# Nanobody variants against the F1 operon regulator of Yersinia pestis

The surface covered by this nanobody was a largely hydrophobic patch of helices and adjoining loops on the AraC/XylS-type helix-turn-helix domain of the Yersinia pestis F1 operon positive regulatory protein. All structures and binding outcomes here came from computation, not measurement.

Target sequence: NSIIQYIEENLESKFINIDCLVLYSGFSRRYLQISFKEYVGMPIGTYIRVRRASRAAALLRLTRLTIIEISAKLFYDSQQTFTREFKKIFGYTPRQYRMI

Starting nanobody: EVQLVESGGGVVQPGGSLRLSCAASGFTVSVSGMYWYRQAAGIERELIASISIFGSTYYVDSVKGRFTISRDNSENTMYLQMNSLRAEDTGLYYCAKSKYYAAPARGPNPENLYWGQGTLVTVSS

Predicted structure:
Amino acid sequence: NSIIQYIEENLESKFINIDCLVLYSGFSRRYLQISFKEYVGMPIGTYIRVRRASRAAALLRLTRLTIIEISAKLFYDSQQTFTREFKKIFGYTPRQYRMI
Amino acid sequence: EVQLVESGGGVVQPGGSLRLSCAASGFTVSVSGMYWYRQAAGIERELIASISIFGSTYYVDSVKGRFTISRDNSENTMYLQMNSLRAEDTGLYYCAKSKYYAAPARGPNPENLYWGQGTLVTVSS
């Protein structure tokens, strides 16, 4: 799926949201939301957030980047936003996740 | 709500094969991190395999190359294909689902999992 590949390839290049995908694909926002959820089984906004947090999880385990550096690399608004979102998705703070 | 029902356990000779099923309801298997655990008599439940929300798999060394975890989205079911079974594979096999969208490949704290009831696998001559 070209939308999924686009998201994965750009997580570290720019802030990815549904507006980016509208521009990339040429589909309407509503069509994207409906068709993506039907095909993937998850709302596209949720998918993007989970994918970003999963990339952060990889960086936490495979690199020595600080929590601040990972937050910036993945275009979170702040370290606080990153921590809250990551815990919501994984059940651990980024610091906790790195230590397990 | 979230329910996990294992099936496919039974008695098999060493070297044989079994396929376990984990039928899910209350969530979509294809977008969930899921796990297989086993419990031998007198031992704590141990993780043996996992599959992430994105399809990445992990296996403990003792089953790597012999067991395969998979999902079937049309049946909303996760499977564990077990080949080249050994006596030490005997035990209760549980499927589990993370309470969160994602979780460590090596398994989260057990309190962060939904559990099935288990299916018994006996490997004996």

Numbering runs sequentially along each chain, without an antibody scheme. Each candidate was made from the best design so far and compared with it.

## Tyrosine 101 to leucine, asparagine 109 to proline

Changing tyrosine 101 to leucine and asparagine 109 to proline, both in CDR3, put the candidate far behind in the prediction. Tyr101 had rested against target Met42, Thr46 and Val50 and shared a backbone hydrogen bond with Ile89, while Asn109 had made a backbone hydrogen bond to target Tyr92. No reliable pose emerged, and this pair alone could not show which change was responsible.

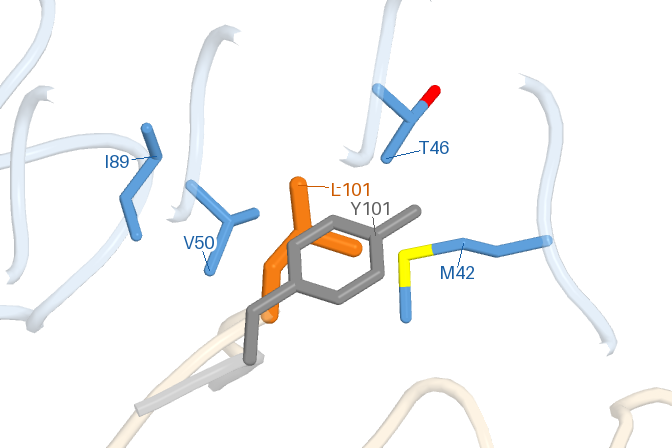
Tyrosine 101 to leucine, with the old side chain gray, the new one orange, and target Met42, Thr46, Val50 and Ile89 blue. Dashes in these pictures mark polar contacts in a single prediction; some don't hold up in repeat predictions, and the text doesn't count them.

## Tyrosine 101 to leucine

On its own, tyrosine 101 to leucine made binding far less likely, by the model. It was enough to leave the pose uncertain, perhaps because this version of the loop depended on the ring's reach toward target Met42 and Thr46.

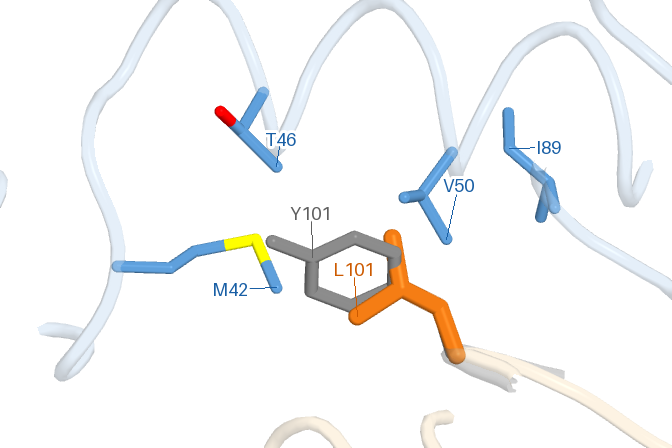
Tyrosine 101 to leucine beside target Met42, Thr46, Val50 and Ile89.

## Tyrosine 101 to phenylalanine

Tyrosine 101 to phenylalanine also came out far behind in the prediction. Phenylalanine keeps the ring and lacks only the hydroxyl, yet the nanobody could not be placed with confidence. Tyrosine's hydrogen bond to the target had used its backbone, so the contacts did not explain this.

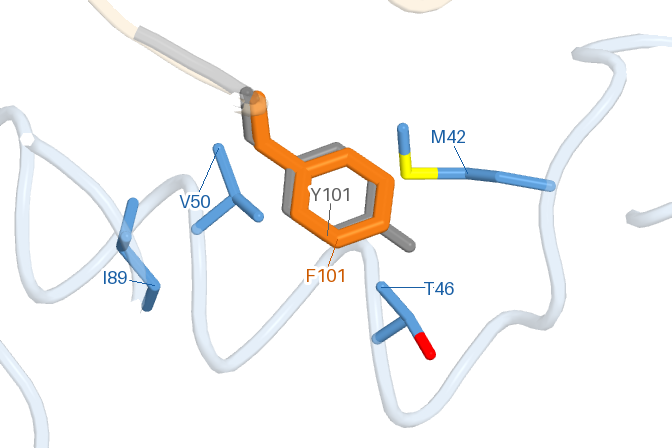
Tyrosine 101 to phenylalanine beside target Met42, Thr46, Val50 and Ile89.

## Alanine 103 to glycine, asparagine 109 to proline

Together, alanine 103 to glycine and asparagine 109 to proline left the prediction about level, and neither was kept. Glycine grazed target Phe90 as alanine had, while proline replaced the hydrogen bond to target Tyr92 with packing. Contact with target Ile89 shifted from the binder's Tyr100 to Tyr101.

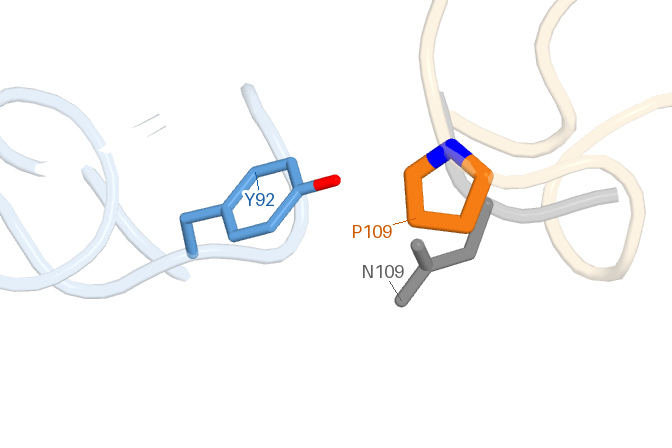
Asparagine 109 to proline next to target Tyr92.

## Tyrosine 100 to glycine

With tyrosine 100 changed to glycine, the nanobody was far less likely to bind, by the model. This CDR3 residue had lain against target Ile89, Phe90 and Gly91. Removing its side chain probably cost packing and loosened the loop, and no dependable pose remained.

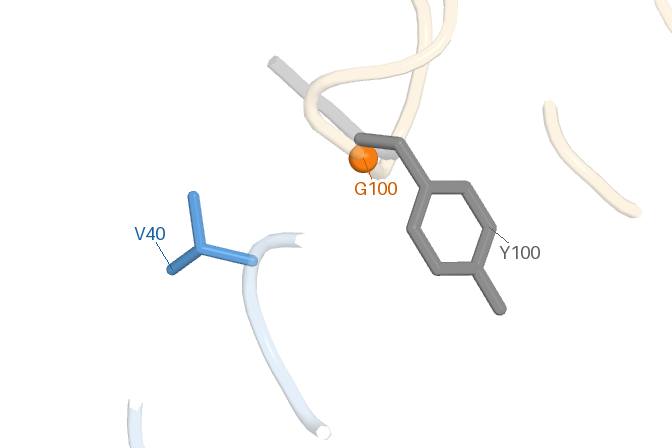
Tyrosine 100 to glycine, with the old binder laid onto the new pose and target Val40 drawn.

## Proline 104 to isoleucine, asparagine 109 to valine

The prediction put proline 104 to isoleucine with asparagine 109 to valine far behind. Pro104 in CDR3 had nestled against target Tyr92, Tyr97 and Ile100, with Asn109 also engaging that Tyr92. Two branched side chains may have distorted the loop, but the pose was uncertain and their effects could not be separated.

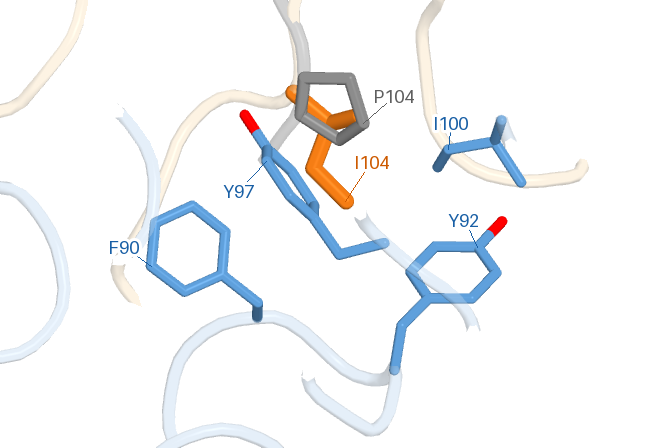
Proline 104 to isoleucine among target Phe90, Tyr92, Tyr97 and Ile100.

## Tyrosine 101 to leucine, alanine 103 to glycine

Combining tyrosine 101 to leucine with alanine 103 to glycine came out ahead in the prediction and gave a new best design so far. Leu101 gave up target Met42 and Thr46 but packed against Val50 and Ile89 and kept the backbone hydrogen bond. Binder Tyr100 lost its contact with Ile89. Since leucine alone had fared so poorly, glycine made the difference here, possibly by allowing a backbone shape that accommodated leucine.

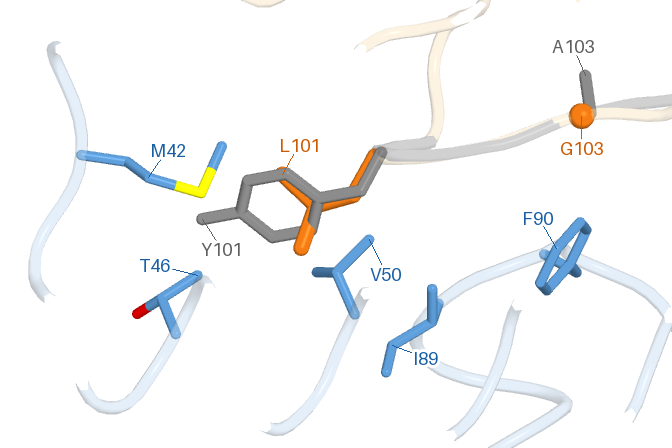
Tyrosine 101 to leucine and alanine 103 to glycine, with target Met42, Thr46, Val50, Ile89 and Phe90.

## Proline 104 to methionine

By the model, proline 104 to methionine made the candidate far less likely to bind. No trustworthy pose replaced the packing against target Tyr92, Tyr97 and Ile100. Methionine is also hydrophobic, which suggested that proline's compact, rigid ring was what mattered.

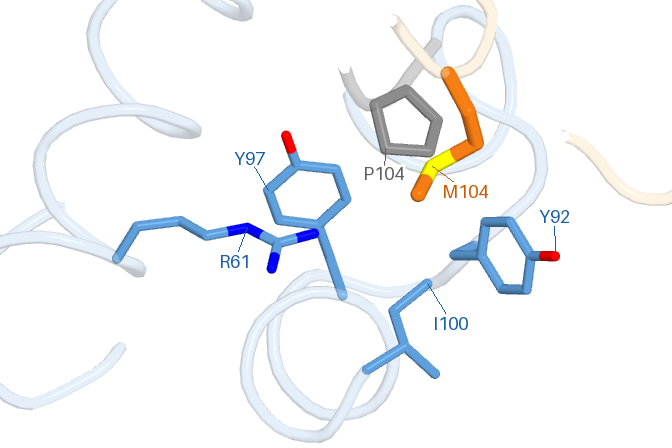
Proline 104 to methionine among target Arg61, Tyr92, Tyr97 and Ile100.

## Leucine 101 to tyrosine

Changing leucine 101 to tyrosine came out about even in the prediction, so leucine stayed. The ring regained target Met42 and Thr46, and Val31 in CDR1 picked up target Gly41, but the broader contact brought no clear advantage.

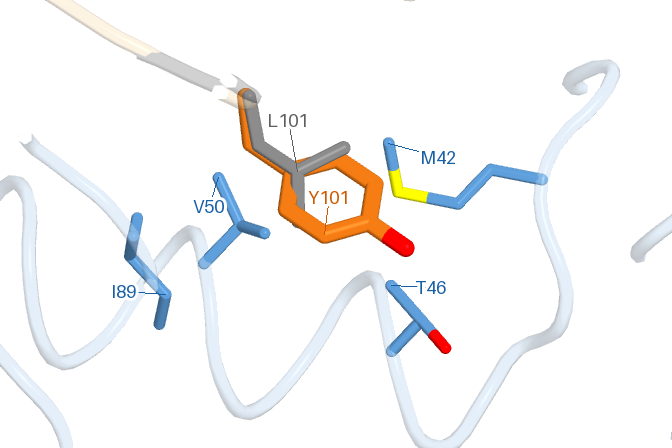
Leucine 101 to tyrosine beside target Met42, Thr46, Val50 and Ile89.

## Isoleucine 53 to leucine

In CDR2, isoleucine 53 to leucine edged slightly ahead in the prediction and was carried forward. Isoleucine had touched target Met42 and Val50, whereas leucine touched only Val50. Its different branching may have fitted more comfortably, though the contacts offered no clear reason.

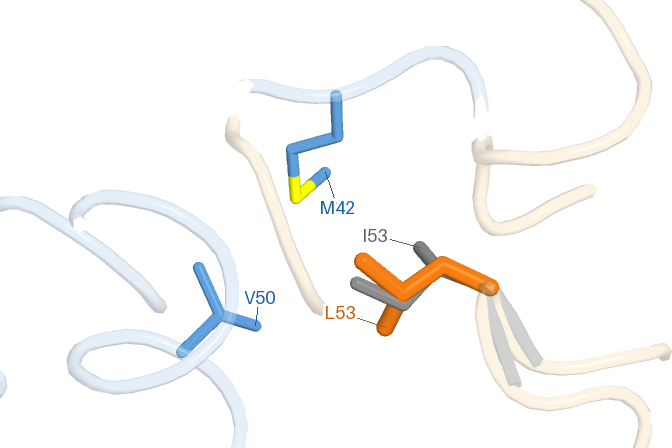
Isoleucine 53 to leucine near target Met42 and Val50.

## Asparagine 109 to proline

As a single change, asparagine 109 to proline fell far behind in the prediction. Packing again replaced the hydrogen bond to target Tyr92, but now binder Val31 also lost target Val40 and Met42, and binder Phe54 lost target Ser54. Proline had been tolerated in an earlier pairing, so the cost may have come from a wider shift of this particular design.

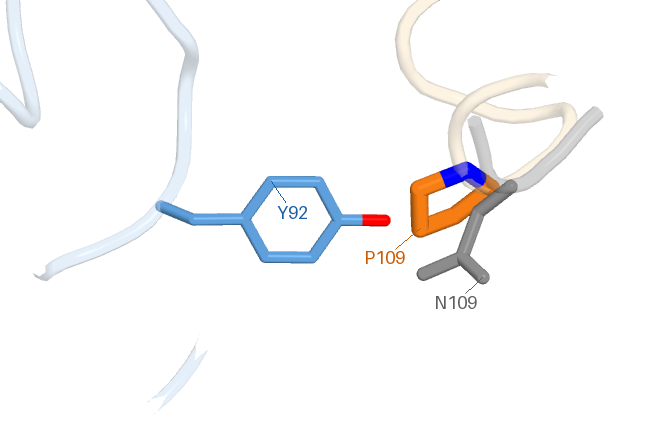
Asparagine 109 to proline next to target Tyr92.

## Glycine 33 to alanine

Glycine 33 to alanine in CDR1 made the nanobody more likely to bind, by the model, and was kept. Neither residue made consistent contact with the target. The benefit was presumably indirect, perhaps because alanine restricts the backbone and steadied the loop.

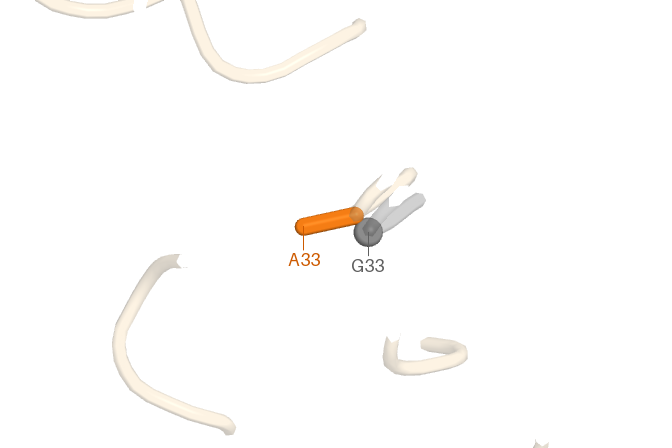
Glycine 33 to alanine, with no target residue close enough to be drawn.

## Tyrosine 100 to threonine

The candidate with tyrosine 100 changed to threonine came out behind in the prediction. The shorter residue held on to target Phe90 but lost Gly91, and packing against target Ile89 passed from binder Leu101 to Ala102. Threonine probably covered this surface less well than a flat ring.

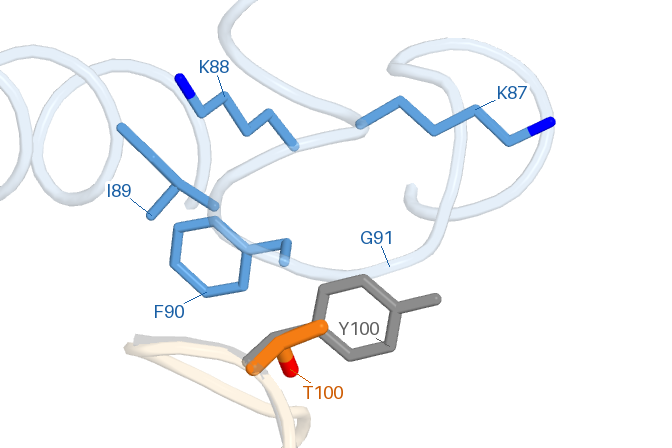
Tyrosine 100 to threonine alongside target Lys87, Lys88, Ile89, Phe90 and Gly91.

## Leucine 101 to tyrosine, with Ala33 and Leu53 present

Leucine 101 to tyrosine, tried again, made binding slightly more likely by the model and entered the best design so far. Tyrosine added target Met42 and Thr46 while retaining Val50, Ile89 and the backbone hydrogen bond. Those same contacts had earlier produced a tie, so the small gain may have depended on the intervening changes.

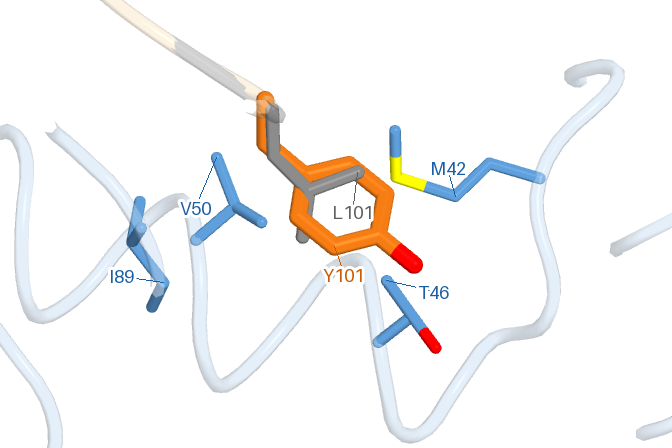
Leucine 101 to tyrosine beside target Met42, Thr46, Val50 and Ile89.

## Tyrosine 100 to phenylalanine

The prediction hardly moved for tyrosine 100 to phenylalanine, and tyrosine was retained. Both lay against target Phe90 and Gly91, suggesting that the ring mattered here and the hydroxyl added little.

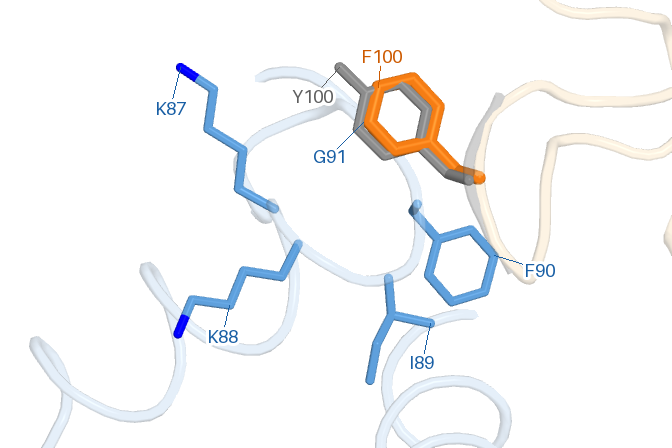
Tyrosine 100 to phenylalanine alongside target Lys87, Lys88, Ile89, Phe90 and Gly91.

## Asparagine 112 to valine

Changing asparagine 112 to valine in CDR3 left the candidate less likely to bind, by the model. Asparagine had only brushed target Gly91 and Tyr92, and valine made no lasting contact. Elsewhere, binder Phe54 lost target Val50, Pro104 lost target Tyr97, and Asn109 lost its hydrogen bond. New contacts from binder Thr28 to target Gly41 and from binder Tyr100 to target Ile89 did not compensate. Asn112 may have helped position the loop.

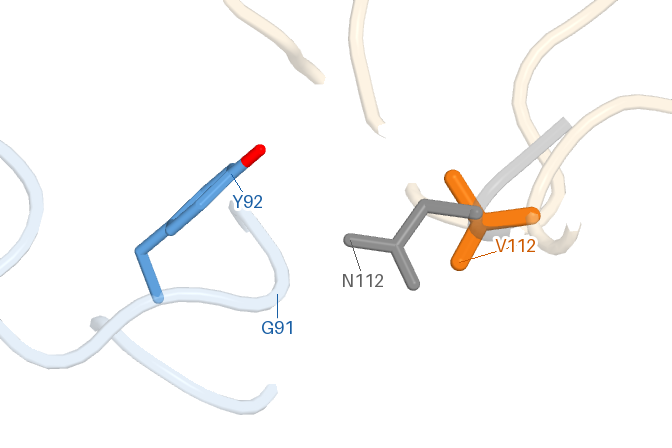
Asparagine 112 to valine near target Gly91 and Tyr92.

## Leucine 53 to isoleucine

Leucine 53 to isoleucine finished roughly level in the prediction and was not adopted. Isoleucine regained target Met42 as binder Val31 lost it, possibly an even trade.

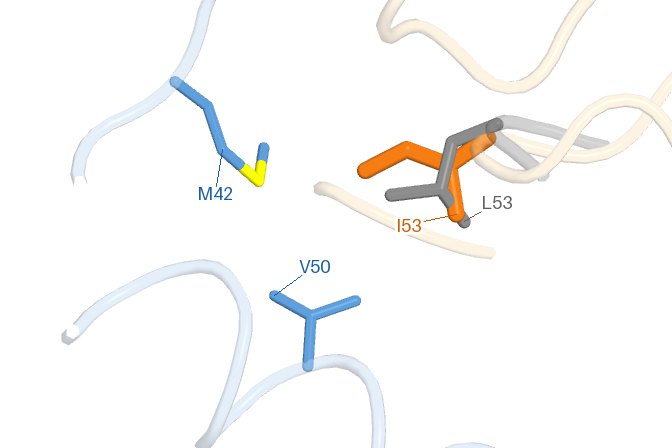
Leucine 53 to isoleucine near target Met42 and Val50.

## Glycine 103 to leucine

Glycine 103 to leucine landed far behind in the prediction. Glycine had only skimmed target Phe90, and leucine yielded no convincing pose. A bulky side chain may have crowded this spot or prevented the loop from bending as before.

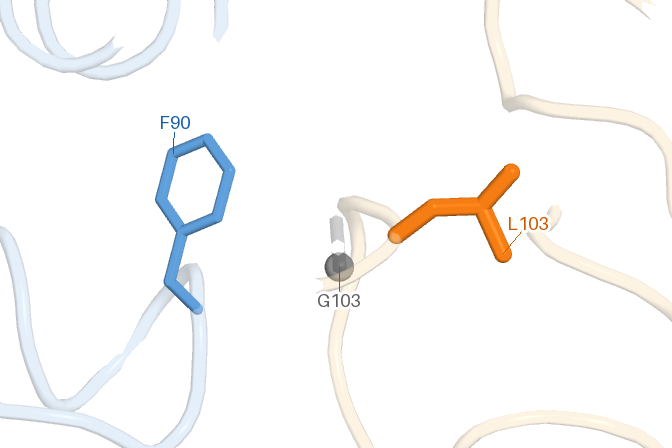
Glycine 103 to leucine next to target Phe90.

## The overall best design

The best design carried glycine 33 to alanine, isoleucine 53 to leucine and alanine 103 to glycine, with tyrosine back at 101. It came out far ahead of the start in the prediction, with a confidently modelled interface.

Final sequence: EVQLVESGGGVVQPGGSLRLSCAASGFTVSVSAMYWYRQAAGIERELIASISLFGSTYYVDSVKGRFTISRDNSENTMYLQMNSLRAEDTGLYYCAKSKYYAGPARGPNPENLYWGQGTLVTVSS

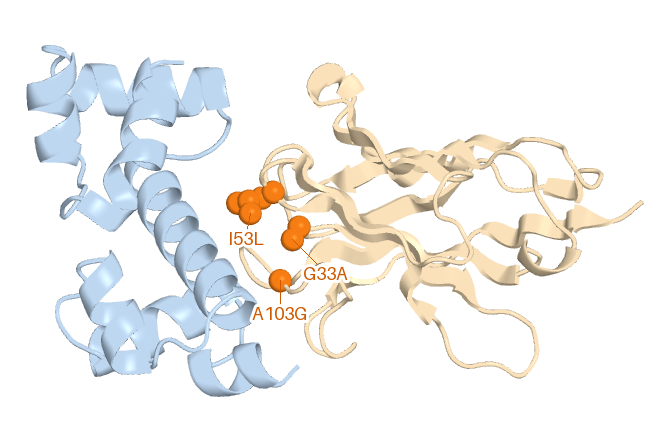
The whole final complex, with the target pale blue, the binder pale orange and side chains that differ from the start as orange spheres.

## What this target wanted from a binder

The predictions favored a hydrophobic interface led by CDR3, with backbone hydrogen bonds from Tyr101 and Ala102 to target Ile89. They preferred an aromatic ring at binder position 100 over target Phe90 and Gly91, and proline at 104 against target Tyr92, Tyr97 and Ile100. Tyrosine was the safest choice at 101, where leucine did well only alongside Gly103.

Outside CDR3, binder Val31 covered target Val40, Gly41 and Met42, and Phe54 covered target Tyr47, Val50, Arg51 and Ser54, though neither was varied. Leucine or isoleucine at 53 suited target Val50, with at most a slight edge for leucine.

Among binder positions with little direct contact, the predictions favored alanine at 33, glycine at 103 and asparagine at 112. They argued against small residues at 100, bulk at 103, methionine at 104 and valine at 112, and made proline a risky substitute for the hydrogen-bonding Asn109.